Client: The target is a putative pre-16S rRNA nuclease from Alphaproteobacteria, possibly just one domain of it.

Target sequence: MHIRNINEINNLIGRGQRVLGLDLGTKTIGLALSDVERIVATPYKSLSRKKFSLNAKELKVITKSENVGALIIGLPMNMDGSFGPAAQSIKDYSKKLAHEDFALISLWDERLSTVAVEKIMIQADLSRKRRSQIVDKLAATFILQGALDLMSTNNI

Starting nanobody, numbered sequentially like the target: QVQLQESGGGLVQAGGSLRLSCAASGSILRFYPVGWYRQAPGKEREFVATINILGGTYYADSVKGRFTISRDNAKNTVYLQMNSLKPEDTAVYYCAVKLPGGSISSLDYLYWGQGTQVTVSS

Folding the sequences together gives this model.
Amino acid sequence: MHIRNINEINNLIGRGQRVLGLDLGTKTIGLALSDVERIVATPYKSLSRKKFSLNAKELKVITKSENVGALIIGLPMNMDGSFGPAAQSIKDYSKKLAHEDFALISLWDERLSTVAVEKIMIQADLSRKRRSQIVDKLAATFILQGALDLMSTNNI
Amino acid sequence: QVQLQESGGGLVQAGGSLRLSCAASGSILRFYPVGWYRQAPGKEREFVATINILGGTYYADSVKGRFTISRDNAKNTVYLQMNSLKPEDTAVYYCAVKLPGGSISSLDYLYWGQGTQVTVSS
């Protein structure tokens, strides 16, 4: 299984299937979930980062229970377009998820959204402990909403 | 506990305009999708408009081109600008914050406001 272009997702997943957004942090995985029509993203869950096989199993369970056809994973590229270690690690992780073959995988360039700015605003509003779990869920929501908005404008 | 409060309803003649507001404590309206719904006497509550967290909007066909939903993050407020009002627009208007899952047209939203009456006279 290959990483899909974002513009292919709507045509490849079934009507009524949802889309899940992921913010892959070092300690947590933030999740956001779309509505059935793929119009709005909402904060969903925050998973603890574990061994890949355990987190992949958790994601597989979620995709079944929420009828998810695709995962949109945030890619934190440097502003000049280069890949830092975090972005390369996320690409490698995403390829491993694609081989698990339980959902389509697409990457979202975080430079196309306000994710970094919104993380700062969220951190200003919250206590230190709650910040890490909530920030990742809200970041995933901005990632997913950016992808959903692009997918809808490309729909003919 | 978060409370949503609508305001700006009232009586207006057909062809007129009203602006509804939905205010909340905290930052909830910034980070969640927000919708407007309405319920006319003797009818089921129906979807009117929604705004996503990036400002994208979606409208029921019956209000497209006449109504505009917007968000002011600095004021933590969501607005519904209603233009070219018709007697058929008479209803109690509710704002609501959307939970994960469902569809934008379903009624399984987490938090409803109290509602504000809009009456359009002919």
């Amino acid at each position: 299984m290959h990483i899909r272009n974002i513009n292919e997702i709507n045509n490849l997943i079934g009507r009524g299937q949802r889309v899940l957004g992921l913010d892959l942090g070092t300690k947590t995985i933030g999740l956001a979930l779309s509505d059935v029509e793929r119009i709005v993203a909402t904060p969903y869950k925050s998973l603890s980062r574990k061994k890949f096989s355990l987190n992949a199993k958790e994601l597989k369970v979620i995709t079944k229970s929420e009828n998810v056809g695709a995962l949109i994973i945030g890619l934190p590229m440097n502003m000049d377009g280069s890949f830092g270690p975090a972005a390369q690690s996320i690409k490698d992780y995403s390829k491993k998820l694609a081989h698990e073959d339980f959902a389509l995988i697409s990457l979202w360039d975080e430079r196309l959204s306000t994710v970094a700015v919104e993380k700062i605003m969220i951190q200003a509003d919250l206590s230190r402990k709650r910040r890490s779990q909530i920030v990742d869920k809200l970041a995933a929501t901005f990632i997913l909403q950016g992808a959903l908005d692009l997918m809808s404008t490309n729909n003919i | 506990q978060v409370q949503l409060q609508e305001s700006g309803g009232g009586l207006v003649q057909a062809g007129g305009s009203l602006r509804l507001s939905c205010a909340a404590s905290g930052s909830i309206l910034r980070f969640y999708p927000v919708g407007w719904y309405r319920q006319a006497p003797g009818k089921e509550r129906e979807f009117v408009a929604t705004i996503n967290i990036l400002g994208g909007t979606y409208y029921a066909d019956s209000v497209k081109g006449r109504f505009t939903i917007s968000r002011d993050n600095a004021k933590n407020t969501v607005y519904l600008q209603m233009n070219s009002l018709k007697p058929e627009d008479t209803a109690v208007y509710y704002c609501a914050v959307k939970l994960p899952g469902g569809s934008i047209s379903s009624l399984d939203y987490l938090y409803w406001g109290q509602g504000t009456q809009v009456t359009v006279s002919s």

Consultant: Every structure and binding effect here is computed rather than measured.

Client: The first round is R30I in the binder's CDR1, where the arginine forms a salt bridge with target E118. What happens?

Consultant: Predicted binding is stronger, and R30I is carried forward. I30 makes no lasting target contact, but the neighbouring F31 now rests against target I134. The loop may settle better without the salt bridge, which is often worth little when exposed to water.

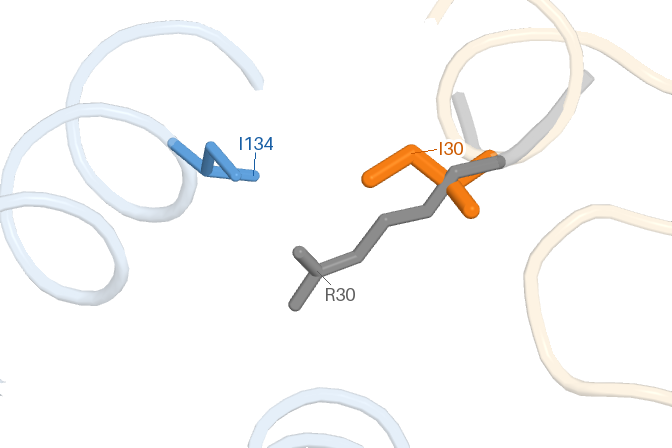
R30I near target I134, with the old binder overlaid on the new pose, the old side chain gray, the new one orange and the target blue. Dashes in these pictures mark polar contacts in a single prediction; only those that persist from model to model count as bonds in the text.

Client: With I30 in place, what about P33R? This CDR1 proline sits against target V40 and T42.

Consultant: The predicted effect is strongly negative. The arginine only grazes target T42 and loses V40. A long, charged chain probably cannot replace a compact ring on this strand and loop.

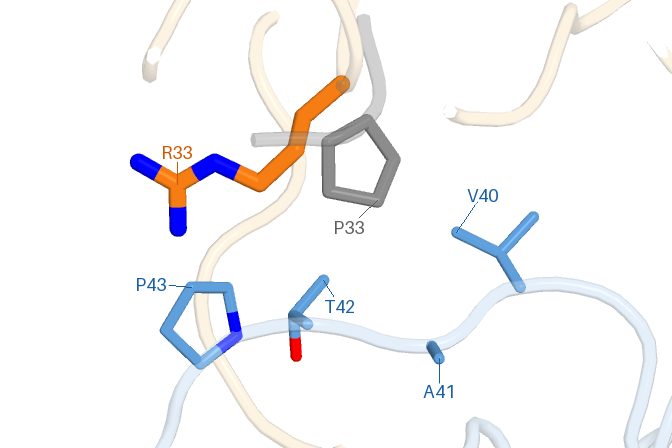
P33R with target V40, A41, T42 and P43.

Client: In CDR3, G102 forms a backbone-to-backbone hydrogen bond with target V36. How does G102N fare?

Consultant: It is predicted to diminish binding. N102 holds no steady contact, and binder P100 comes away from target Y44. Glycine may permit a loop shape that a side chain disturbs.

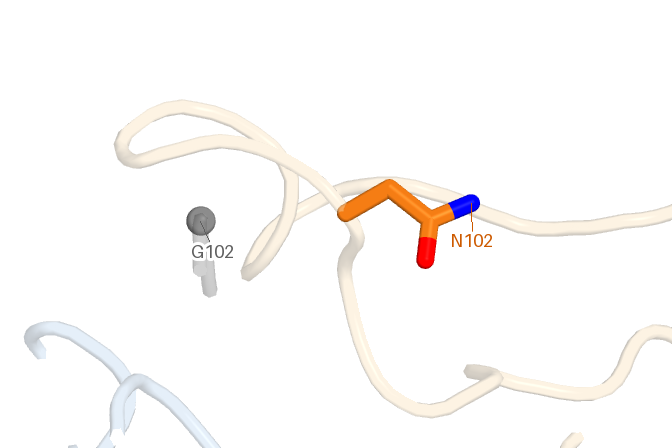
G102N, with the old binder overlaid on the new pose and no target residue near enough to draw.

Client: And G102P, at that same link to target V36?

Consultant: Predicted binding is reduced. The backbone bond to V36 survives, and binder G101 adds one to target R18, so the contacts don't explain the loss. Both replacements restrict the backbone more than glycine, which may be the shared cost.

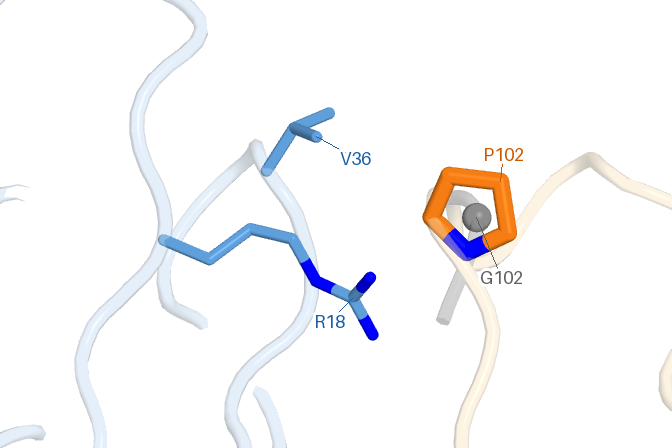
G102P with target R18 and V36.

Client: P100, also in CDR3, lies against target T42 and Y44. What does P100L do?

Consultant: It is predicted to destabilize the complex. Leucine only brushes target T42, P43 and Y44. Binder G101 gains a backbone hydrogen bond to T42, but binder K98 loses its contact there. Proline's ring likely both fits this surface and braces the loop.

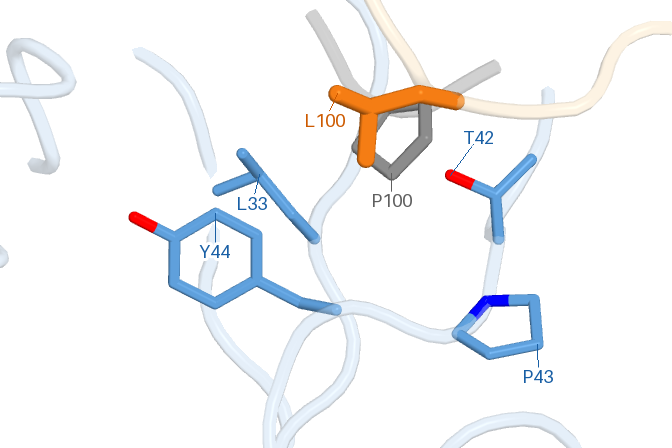
P100L with target L33, T42, P43 and Y44.

Client: What about P33L, replacing the CDR1 proline that meets target V40 and T42?

Consultant: Predicted binding is much weaker. No reliable pose emerges, so the new contacts are unknown. Hydrophobic character alone does not seem to be enough here.

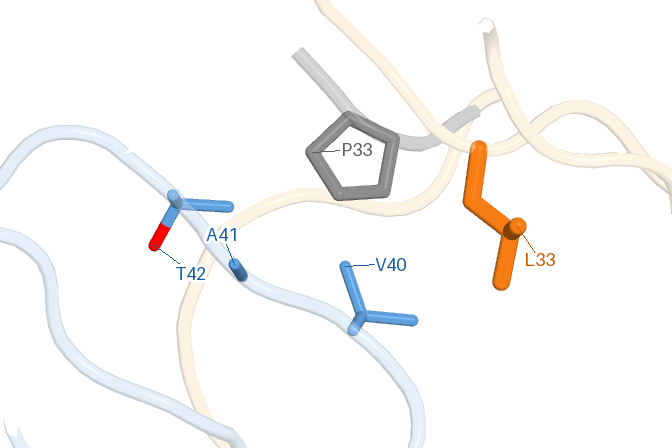
P33L with target V40, A41 and T42.

Client: T50 in CDR2 makes only glancing contact with target V40. How does T50S come out?

Consultant: It is predicted to diminish binding sharply. Serine keeps no steady target contact. So faint a lost contact hardly explains so large a drop, though threonine's methyl group may fill space or support nearby binder residues.

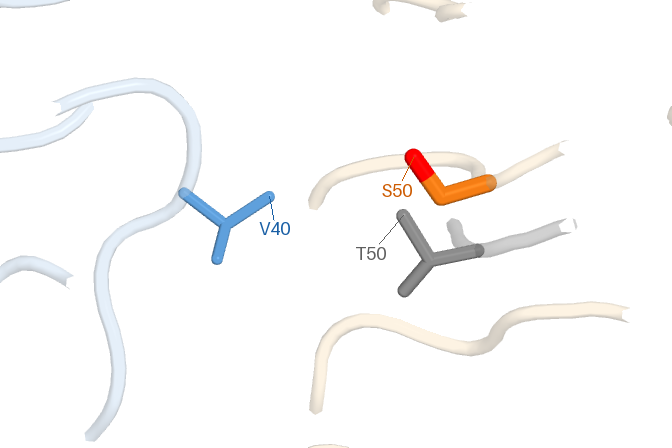
T50S with target V40.

Client: And T50M, at the same spot beside target V40?

Consultant: Predicted binding is essentially unchanged, so T50 stays. Methionine nestles against V40 and binder S103 gains contact with target E37, while binder K98 loses target T42. These may cancel out. Taken with serine, this suggests the position needs some nonpolar bulk.

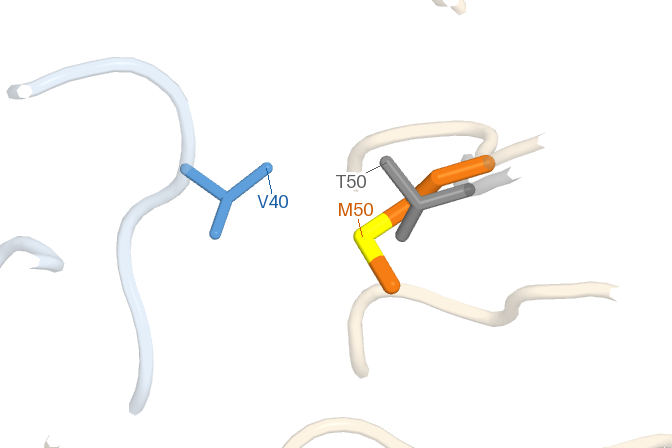
T50M with target V40.

Client: Y58 in CDR2 leans on target I39. What is the effect of Y58T?

Consultant: The predicted effect is negative. Threonine still sits against I39, and binder S105 gains a hydrogen bond to target E37. A small side chain probably covers the exposed isoleucine less well than an aromatic ring.

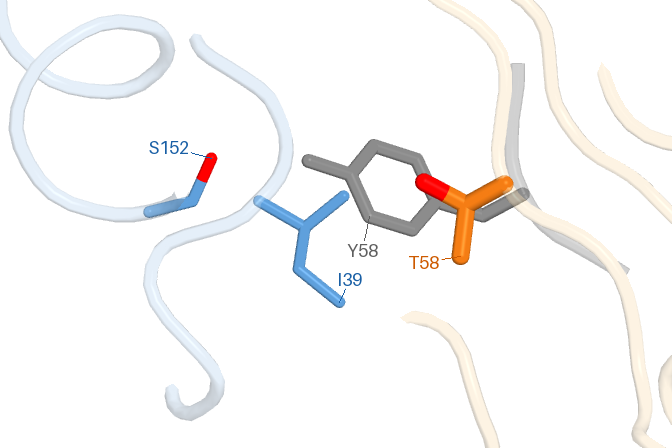
Y58T with target I39 and S152.

Client: S103 in CDR3 lightly touches the target loop at D35, V36 and E37. What about S103K?

Consultant: Predicted binding is greatly reduced. Lysine presses against target V36 and E37, but binder K98 loses target T42 and binder P100 loses target Y44. Although a positive charge might seem to suit this acidic loop, the long chain may push CDR3 out of position.

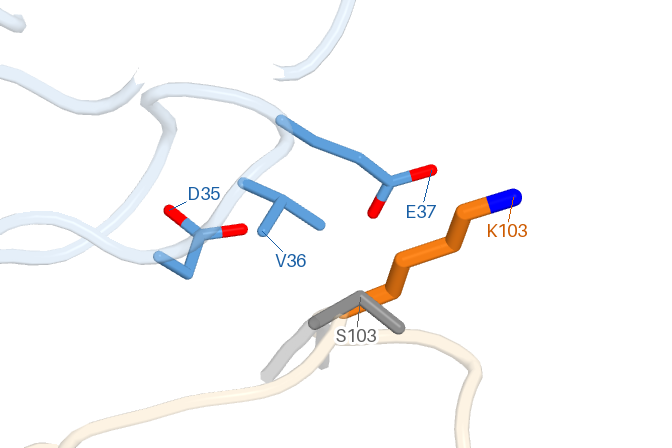
S103K with target D35, V36 and E37.

Client: How does Y58S do, again replacing the tyrosine on target I39?

Consultant: It is predicted to destabilize the complex markedly. Serine scarcely reaches I39, though binder S105 again bonds to target E37. The order of tyrosine, threonine, then serine suggests that nonpolar coverage of I39 matters.

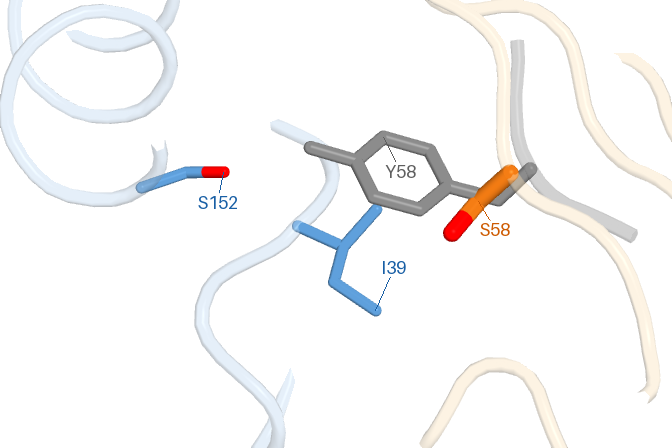
Y58S with target I39 and S152.

Client: And P33Y, in place of the proline against target V40 and T42?

Consultant: Predicted binding is far weaker, with no trustworthy pose from which to read contacts. Charged, aliphatic and aromatic replacements all fare badly, so the site probably needs proline's small size, its fixed backbone, or both.

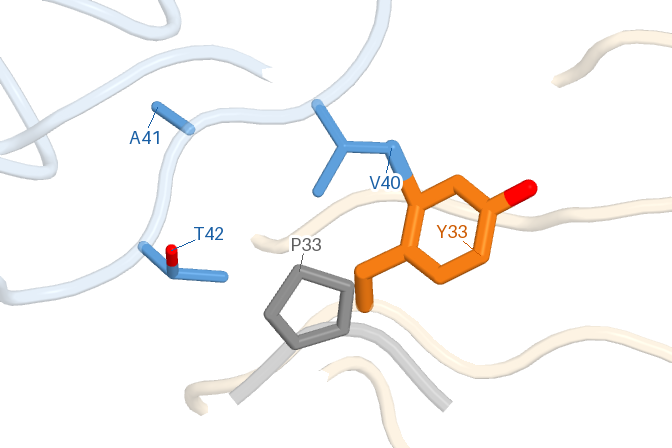
P33Y with target V40, A41 and T42.

Client: What does S103G do to the serine that skims target D35, V36 and E37?

Consultant: It is predicted to boost binding, and the best design so far becomes R30I/S103G. Glycine makes the same light contacts, so they don't account for the gain. Removing the side chain may let CDR3 turn more comfortably against the target loop, which would also fit the result with lysine.

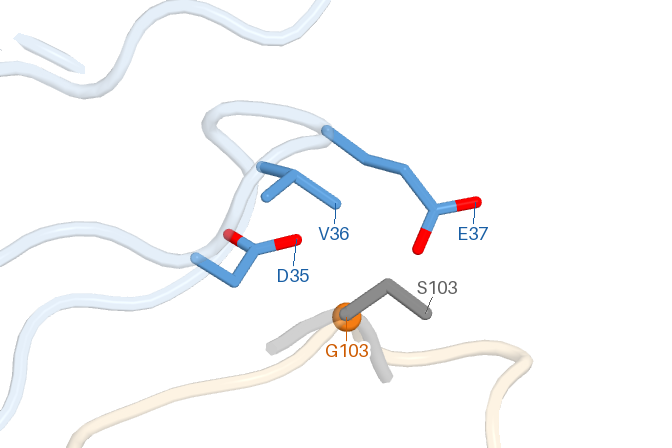
S103G with target D35, V36 and E37.

Client: I104 in CDR3 rests on target I39 and V40, and its backbone bonds to target E37. How does I104V compare?

Consultant: Predicted binding is about the same, and I104 is retained. Valine preserves those contacts and adds a backbone hydrogen bond to target D35. Either branched hydrophobic side chain appears to suit this patch.

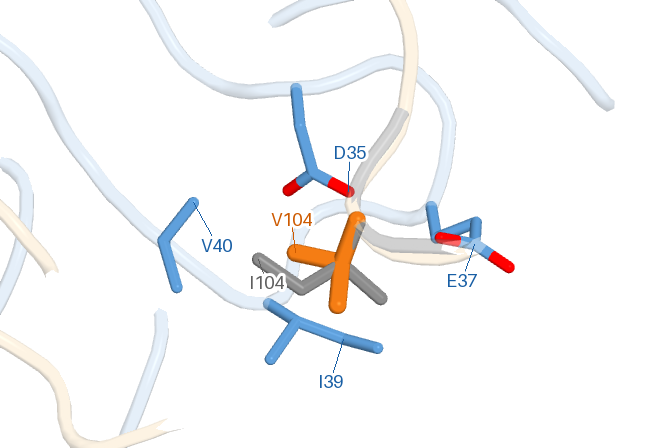
I104V with target D35, E37, I39 and V40.

Client: G101 in CDR3 just brushes target R18 and L33. What about G101W?

Consultant: The predicted effect is heavily negative. Tryptophan makes only faint contact with target R18, Y44 and E66. Binder Y32 gains contact with target T42, and the backbone bond to R18 shifts from binder G102 to P100. The bulky ring seems to rearrange the loop without finding a pocket.

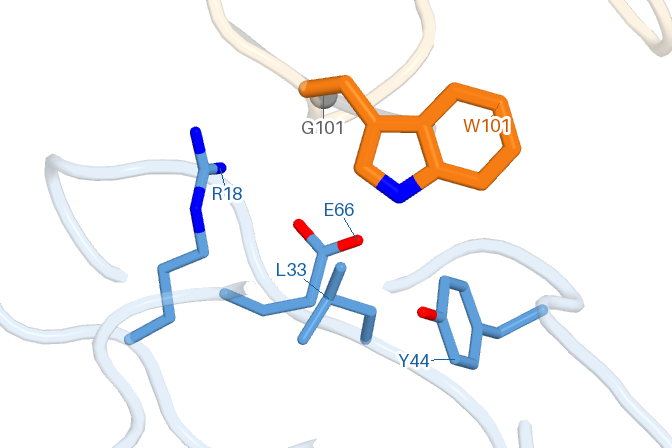
G101W with target R18, L33, Y44 and E66.

Client: S105 in CDR3 hydrogen-bonds to target E37 through both backbone and side chain. What happens with S105H?

Consultant: Predicted binding is improved, making R30I/S103G/S105H the best design so far. Histidine keeps a hydrogen bond to E37, although the backbone bond goes. Its ring may be a better partner for the carboxylate, but the contacts alone don't explain the gain.

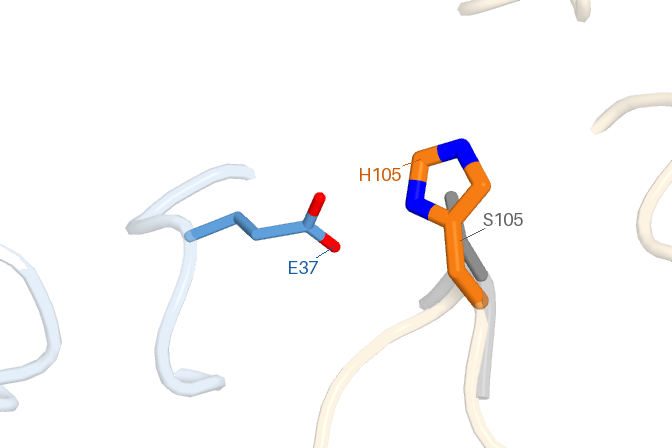
S105H with target E37.

Client: L54 in CDR2 sits against F142 and Q145 on a target helix. How does L54F fare?

Consultant: It is predicted to diminish binding. Phenylalanine keeps both contacts and also reaches target A116, V117, I120 and G146. Touching more residues need not mean a better fit, and the rigid ring may crowd this helical surface.

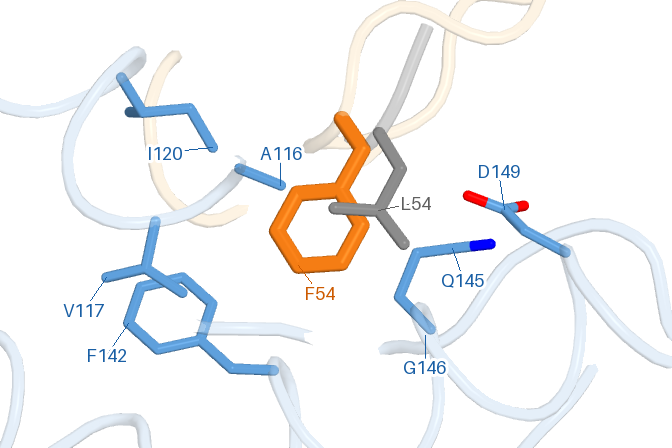
L54F with target A116, V117, I120, F142, Q145, G146 and D149.

Client: And G101P, at the glycine that grazes target R18 and L33?

Consultant: Predicted binding is much weaker. Proline only skims target R18, L33 and T42, while binder K98 loses T42 and binder P100 loses both T42 and Y44. As with tryptophan, the loop probably needs the room or backbone freedom that glycine provides.

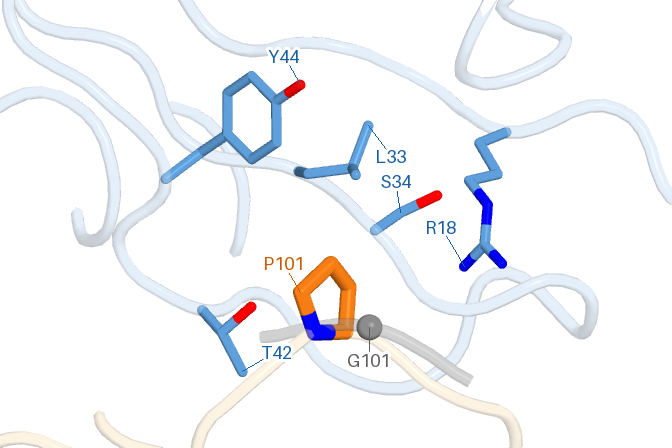
G101P with target R18, L33, S34, T42 and Y44.

Client: Which design is best overall?

Consultant: R30I/S103G/S105H. Its predicted binding is far stronger than the starting nanobody's, and its interface is modelled with confidence.

Final sequence: QVQLQESGGGLVQAGGSLRLSCAASGSILIFYPVGWYRQAPGKEREFVATINILGGTYYADSVKGRFTISRDNAKNTVYLQMNSLKPEDTAVYYCAVKLPGGGIHSLDYLYWGQGTQVTVSS

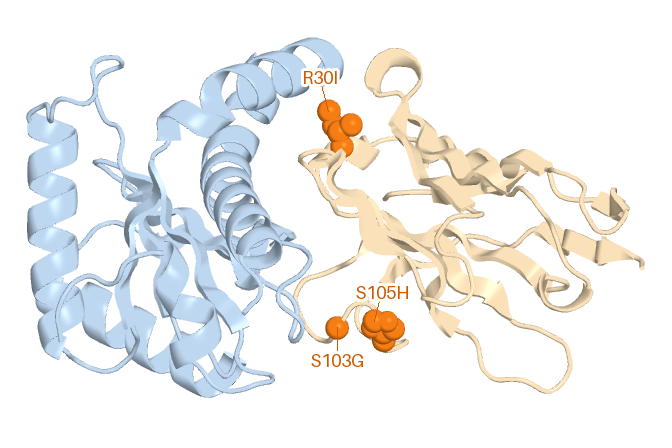
The whole final complex, with the target pale blue, the binder pale orange and side chains that differ from the start as orange spheres.

Client: What does this target want from a binder?

Consultant: The predictions favor a close, largely nonpolar fit along target I39 to Y44. Binder P33 covers V40, A41 and T42, and binder P100 covers T42 and Y44, with proline preferred over every replacement tried. Binder Y32 and K98 add contacts with target P43 and T42, respectively. Target I39 is best served by the large ring of binder Y58, together with isoleucine or valine at binder position 104. Binder position 50 takes threonine or methionine.

Along the target loop from D35 to E37, the predictions favor glycines at binder positions 101 to 103, backbone hydrogen bonds to V36 and E37, and histidine at binder position 105 as a partner for E37.

On the helical side, binder F31 meets target I134 and L138, binder I53 and L54 lie on target F142 and Q145, and binder N52 bonds to target D149. Of these, only position 54 is varied, and leucine is preferred to phenylalanine. At binder position 30, isoleucine is favored over the salt-bridging arginine.

The predictions argue against replacing the prolines with larger residues, adding bulk or rigidity to the glycine stretch, and shrinking binder positions 50 or 58. Extra contacts in one place seem to help little when the binder loosens its hold on target T42 and Y44.